Designing a minibinder for PqqD

An exposed sheet poses a mixed chemical problem: a partner must cover its greasy side chains while satisfying the backbone groups and charges around them. The target here was coenzyme PQQ synthesis protein D (PqqD) from Spirochaetota, at a site built from strands, loops and neighbouring helices. Every structure and binding outcome was computed, not measured.

Target sequence: MIKLHSGLGLSEIDGETVILDSRSGRYYALNGTGSRMLALVLEKGSVAAMLEAMSAEYDVPEDVLAKDWDTLRKELSSRNLLESGA

Starting minibinder, 92 residues: SEEERIQKAVDELGLGLVRPIKKEKVSGDYSEEKVNKVVEAFKKILPEKLKEYGYEDLIPLVSNISFDPETLKVIFKLGGQEYYLPRDDINV

Predicted complex (target, then binder):
């Protein structure tokens, strides 16, 4: 489903994620919400499952979180950080 | 040679080879807390990537991972030369 490009290095510190893209030499920092979304979608293998978990955890409606995810997904895709279809 | 292996690792990892003379376009949060988290993350990421690409022997040569206040980028030394990583932030 959602999968990061295999060439990325990830580290999470205190709810923030740093991604090193060794193809470009650039790194990216995600804030706590974006970090949590990414961690859950990768863990659960499903956007729907991630949104449900996030909604319960943050007490926020899923449609609000879905917009946040769409933004994050587009940012990851535009930087070619997602496998299959960038 | 060690120098050749270092250069090969630099090329394969896409590391920045020259410090910028002036600031690049800046985005994101540069508070002391954020800076510390990024530096700590790279202390984990760089050794992991070196090991993954077969350069585990170079890990002891990585030093001085820190934040450069002039360029607002993470810098470090590898084999006596300084490198930096271009930075971008992903905000949701």
């Amino acid at each position: 489903m959602i999968k990061l490009h295999s060439g990325l290095g990830l580290s999470e510190i205190d709810g923030e994620t740093v991604i090193l893209d060794s193809r470009s030499g650039r790194y990216y920092a995600l804030n706590g919400t974006g970090s949590r979304m990414l961690a859950l979608v990768l863990e659960k293998g499903s956007v729907a499952a991630m949104l449900e978990a996030m909604s319960a955890e943050y007490d926020v409606p899923e449609d609000v979180l879905a917009k946040d995810w769409d933004t994050l997904r587009k940012e990851l895709s535009s930087r070619n950080l997602l496998e299959s279809g960038a | 040679s060690e120098e050749e292996r270092i250069q090969k690792a630099v090329d394969e990892l896409g590391l920045g080879l020259v410090r910028p003379i002036k600031k690049e376009k800046v985005s994101g949060d540069y508070s002391e807390e954020k800076v510390n988290k990024v530096v700590e993350a790279f202390k984990k990421i760089l050794p992991e990537k070196l090991k993954e690409y077969g350069y585990e022997d170079l890990i002891p040569l990585v030093s001085n991972i820190s934040f450069d206040p002039e360029t607002l980028k993470v810098i470090f030394k590898l084999g006596g030369q300084e490198y930096y990583l271009p930075r971008d932030d992903i905000n949701v």

The binder's second helix initially lay across target Val18, Leu20 and Tyr27, while its third strand paired with the target backbone at Tyr27 and Ala29. A script made each mutant by editing the working design, meaning the best binder so far.

The mutant carrying Lys37Met and Arg87Tyr was predicted to underperform the starting design. Binder Lys37, in the second helix, had touched target Ile13 and Asp14, and Arg87, in the third strand, had rested on target Tyr27. No reliable pose emerged to explain the loss, and both edits were dropped.

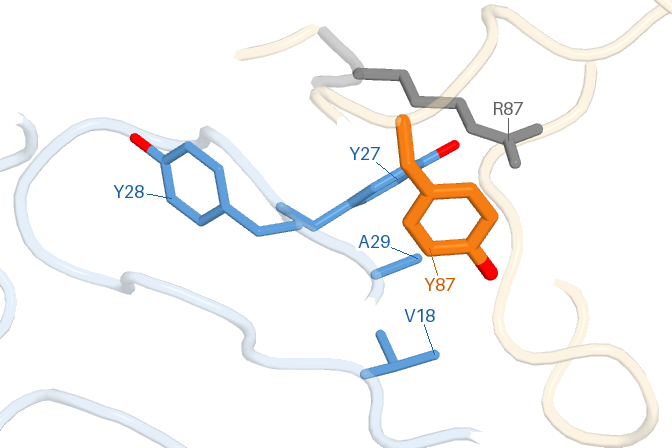
Arg87Tyr near target Tyr27 and Ala29, with the old side chain gray, the new one orange and target residues blue. These views use one predicted model apiece and draw its polar contacts as dashes; the description keeps to bonds found in a majority of the models.

With Lys34Val and Lys49Trp, predicted binding got worse. Both edits removed helix lysines with polar partners: Lys34 had formed a salt bridge with target Glu16, and Lys49 a hydrogen bond to the backbone of target Gly7. Those losses may have mattered, but the discarded mutant could not be placed confidently.

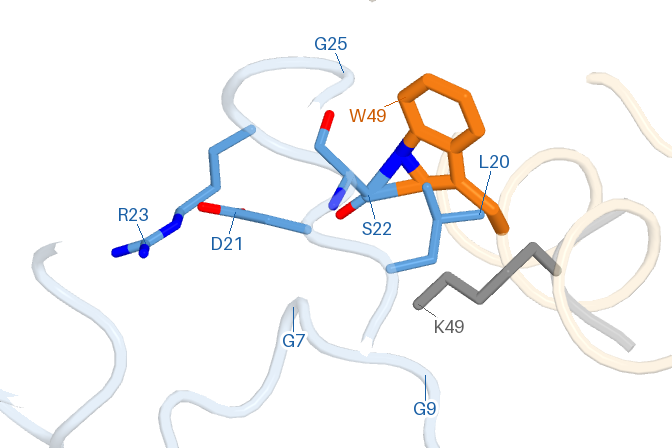
Lys49Trp near target Gly7, Leu20 and Ser22.

For Glu40Lys and Pro86Glu, the computed interface was better, and this became the working design. Helix position 40, previously without a steady partner, now touched target Ile13. Strand position 86 kept its backbone bond to target Tyr27 and added one to Gly25, plausibly because glutamate has the amide hydrogen that proline lacks. Backbone bonds to target Ala29 were lost, and neither edit could be credited alone.

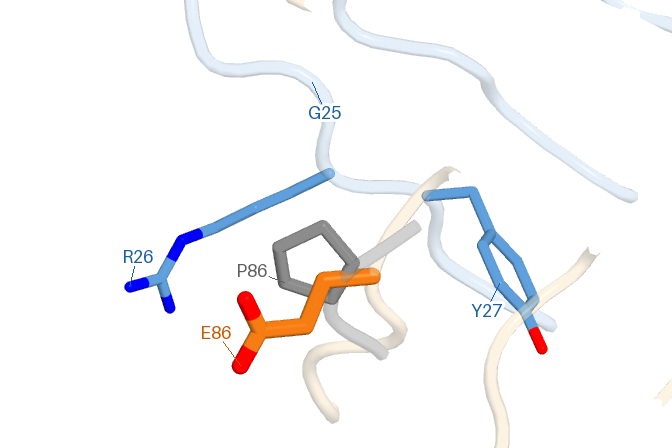
Pro86Glu beside target Gly25, Arg26 and Tyr27.

The mutant carrying Phe42Met and Ile45Trp was predicted to bind less well and was dropped. These helix positions had covered target Val18 and Leu20, with Phe42 also reaching target Tyr27. Tryptophan may have crowded the patch, or methionine covered it poorly, but there was no dependable pose to consult.

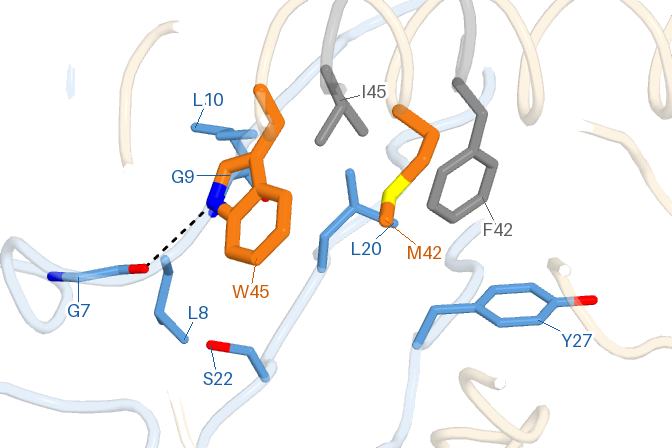
Ile45Trp and Phe42Met near target Leu10, Leu20 and Tyr27.

With Ile45Glu and Arg87Tyr, predicted binding stayed about where it was, so the working design stood. Binder Glu45 traded broad packing for a hydrogen bond to target Ser11, while Tyr87 touched target Ala29 as well as Tyr27. New salt bridges to target Asp14 and Glu16 may have helped offset the lost hydrophobic contact.

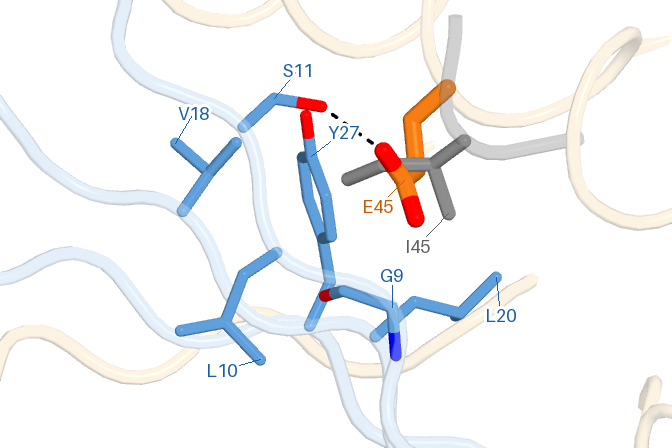
Ile45Glu near target Ser11, Val18 and Leu20.

For Glu12Ile and Glu52Ala, the computed interface was far worse, and neither was kept. The glutamates, in the first and second helices, had only grazed target Ser22 and Ser6, respectively. Such faint contacts did not explain the drop, and the mutant had no trustworthy pose.

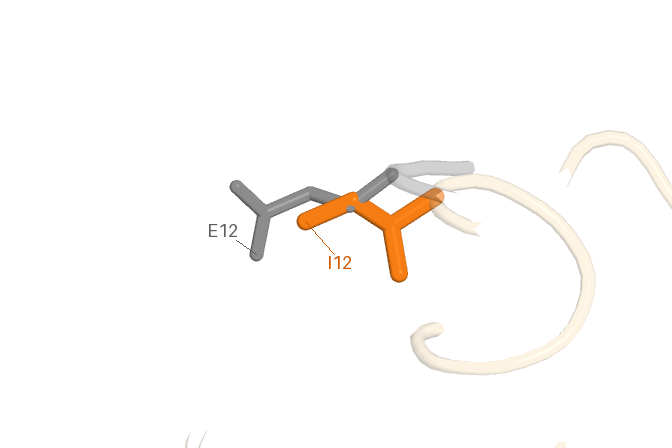
Glu12Ile, with no target residue close enough to draw.

The mutant carrying Val38Ile and Arg87His was predicted to outperform the working design and replaced it. In the helix, Val38 had only brushed target Tyr27, whereas the larger isoleucine settled against target Tyr27 and Ala29. His87 kept arginine's contact with that tyrosine. Fuller packing around the ring was a plausible cause, though either edit could have contributed.

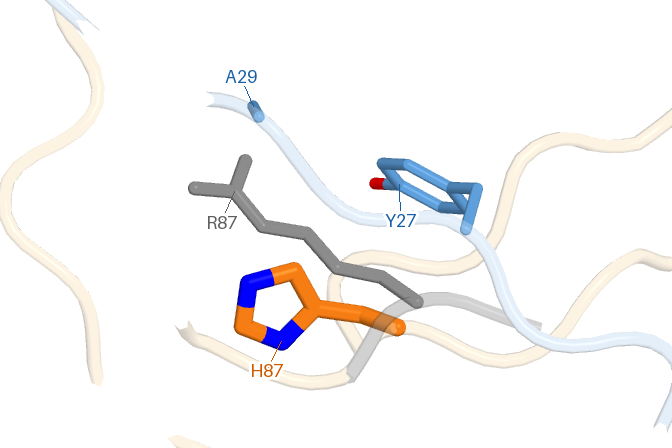
Arg87His beside target Tyr27 and Ala29.

With Leu72Gly alone, predicted binding got worse, so leucine stayed. This second-strand residue had hydrogen-bonded through its backbone to target Tyr27, which glycine scarcely reached. Removing the side chain probably loosened the strand, a reminder that even backbone contacts can depend on side chains.

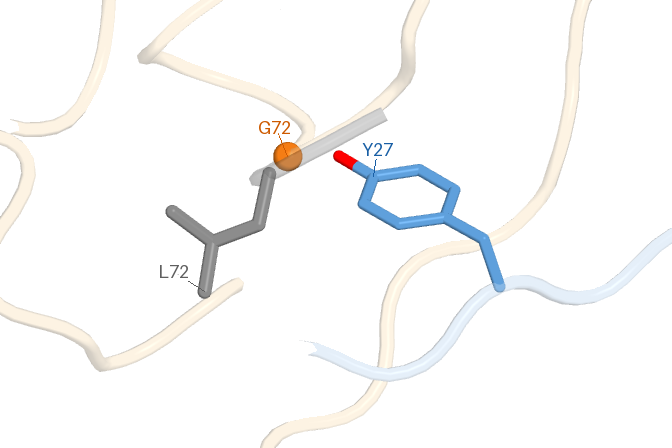
Leu72Gly near target Tyr27.

For Lys44Asn and Asp88Glu, the computed interface was better, and both were carried forward. In the helix, Lys44 had skimmed target Ser11 and Ile13, while asparagine hydrogen-bonded to that serine. In the strand, Glu88 kept aspartate's contacts with target Tyr27, Tyr28 and Arg79, including the salt bridge, and regained the backbone bond to target Ala29. Either new side chain may have offered a more suitable reach.

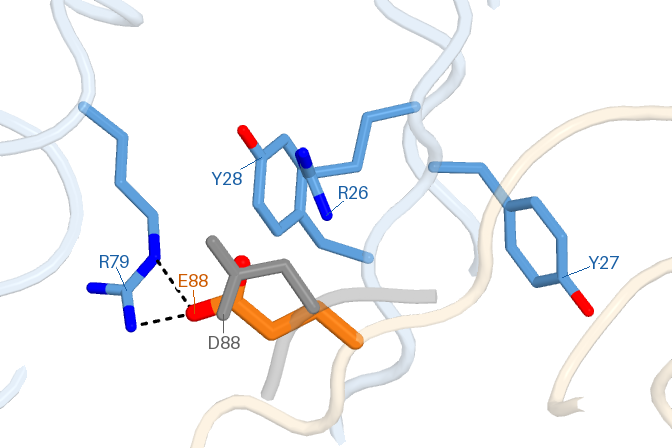
Asp88Glu near target Tyr27, Tyr28 and Arg79.

The mutant carrying Glu86Phe and Glu88Ser fell far below the working design in predicted binding and was discarded. Phe86 preserved its position's contacts. Ser88 gained a hydrogen bond to target Arg26 but lost the salt bridge to target Arg79, and both it and binder Ile90 lost backbone bonds to target Ala29. Weaker charge and strand pairing were likely contributors.

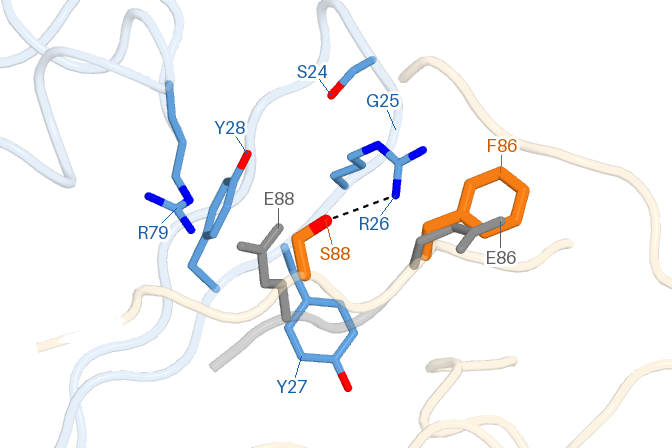
Glu88Ser and Glu86Phe near target Arg26, Tyr28 and Arg79.

With Lys37Met and Glu86Asp, predicted binding got far worse, and both were dropped. Met37 reached target Val18 but gave up lysine's contact with target Asp14, including a hydrogen bond to its backbone. Asp86 kept glutamate's contacts. Suspicion therefore fell on removing a positive charge beside an acidic loop, although that edit was not isolated.

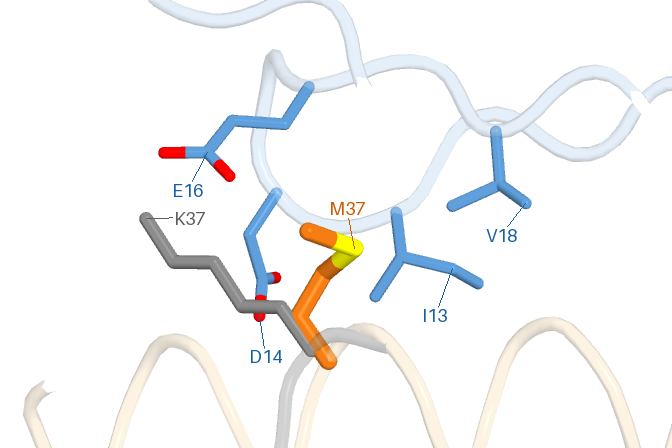
Lys37Met near target Ile13, Asp14, Glu16 and Val18.

For Lys37Arg and Leu85Met, the computed interface was worse, leaving the working design unchanged. Arg37 formed a salt bridge with target Glu16 but left Ile13 and Asp14. In the third strand, Met85 touched target Arg26 in place of Tyr27. Conserving charge and hydrophobicity was apparently insufficient when shape changed.

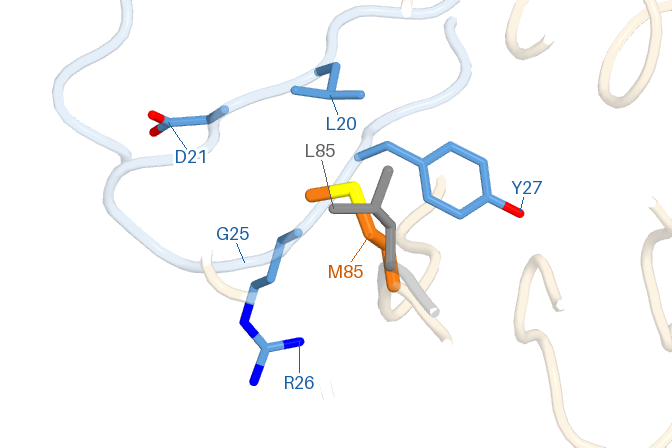
Leu85Met near target Leu20, Arg26 and Tyr27.

The mutant carrying Ile38Tyr and Lys40Val was predicted to bind far less well and was set aside. Position 38 shifted from target Tyr27 to Ala29, while Val40 still touched target Ile13. Binder Asn44 also lost its bond to target Ser11, suggesting that the bulky tyrosine nudged the helix, though the lost charge could also have mattered.

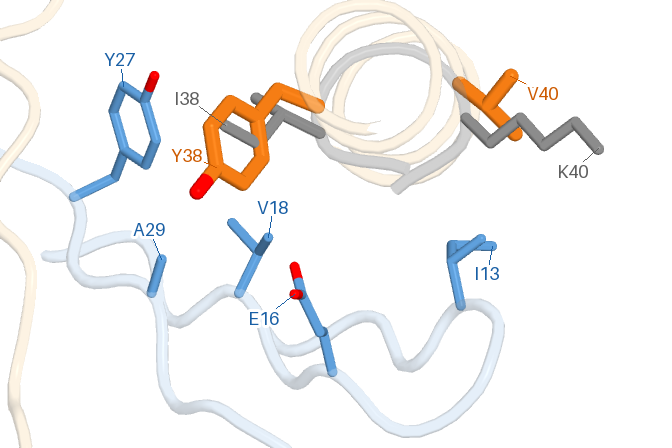
Ile38Tyr and Lys40Val near target Ile13, Tyr27 and Ala29.

With Phe42Arg and Glu86Asn, predicted binding got far worse, and neither survived. Phe42 had lain against target Val18 and Tyr27, and Glu86 had paired with the target backbone beside Arg26. Burying arginine in a greasy patch would be costly, but without a credible pose this remained an inference.

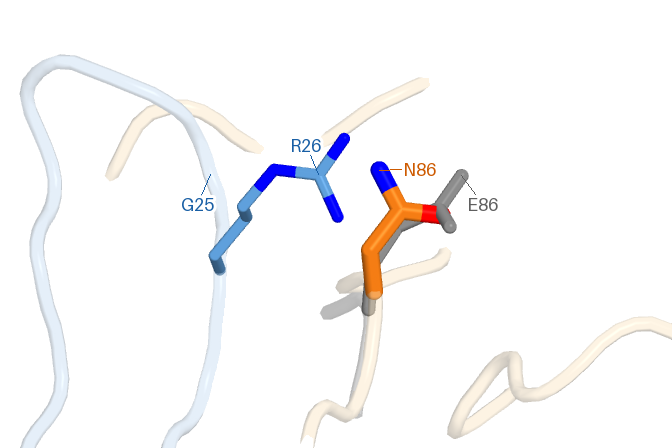
Glu86Asn beside target Gly25 and Arg26.

For Leu15Ala alone, the computed interface was better, and the edit was kept. Neither side chain at this loop position touched the target steadily, but binder Glu12 gained a backbone hydrogen bond to target Ser22. The benefit was presumably indirect, perhaps from letting the neighbouring backbone settle.

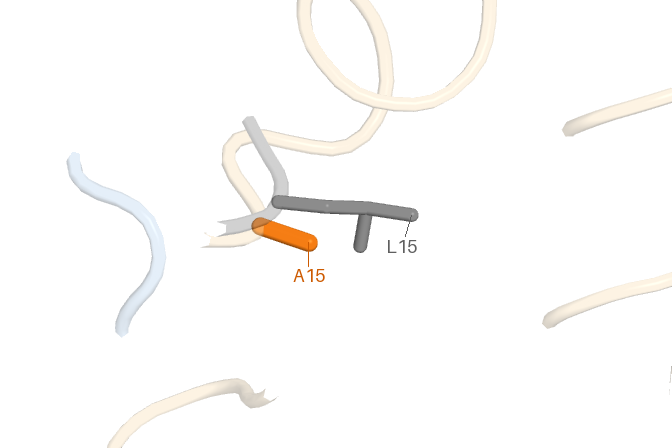
Leu15Ala, with no target residue close enough to draw.

The mutant carrying Lys40Glu and His87Glu was predicted to underperform the working design and was dropped. Glu40 still touched target Ile13 but may have been repelled by nearby target Asp14. Glu87 stayed against target Tyr27 without histidine's hydrogen bond, and binder Leu85 lost contact with that residue too.

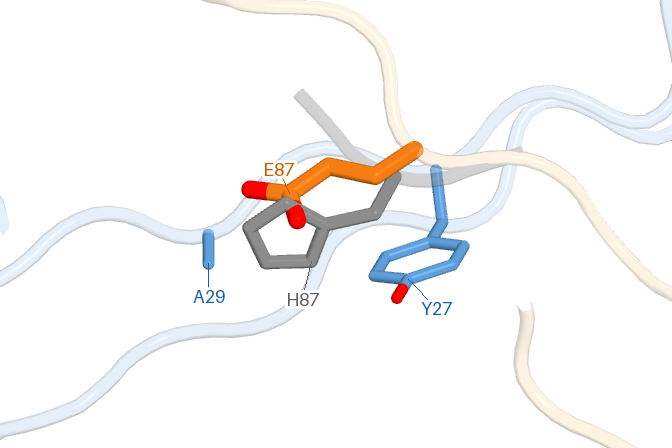
His87Glu beside target Tyr27 and Ala29.

The best design overall combined Leu15Ala, Val38Ile, Glu40Lys, Lys44Asn, Pro86Glu, Arg87His and Asp88Glu. Its interface was modelled confidently, and its predicted binding was far better than at the start.

Final sequence: SEEERIQKAVDELGAGLVRPIKKEKVSGDYSEEKVNKIVKAFKNILPEKLKEYGYEDLIPLVSNISFDPETLKVIFKLGGQEYYLEHEDINV

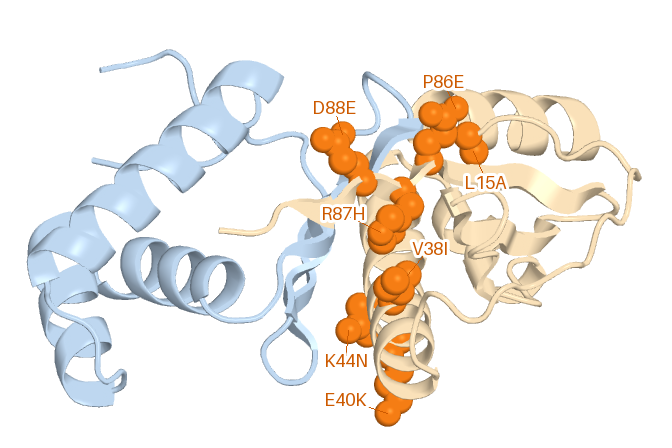
The final complex, with the target pale blue, the binder pale orange and side chains that differ from the start as orange spheres.

The predictions favor a binder strand paired with target Gly25, Tyr27 and Ala29, with glutamates at 86 and 88 meeting target Arg26 and Arg79. Binder Ile38, Phe42, Leu85 and His87 surround target Tyr27, while Ile90 and Val92, never varied, reach the target's helices. Binder Phe42 and Ile45 cover target Val18 and Leu20, although glutamate at 45 was tolerated in one pairing. At the rim, the preferred binder residues are lysines at 37 and 40 near target Asp14, and asparagine at 44 for target Ser11.

Single edits supported only alanine over leucine at binder position 15 and leucine over glycine at 72. More tentatively, the predictions from paired edits argue against large aromatics at 38 or 45, replacing Lys37 or Phe42, acids at 40 and 87, and losing the acid at 88.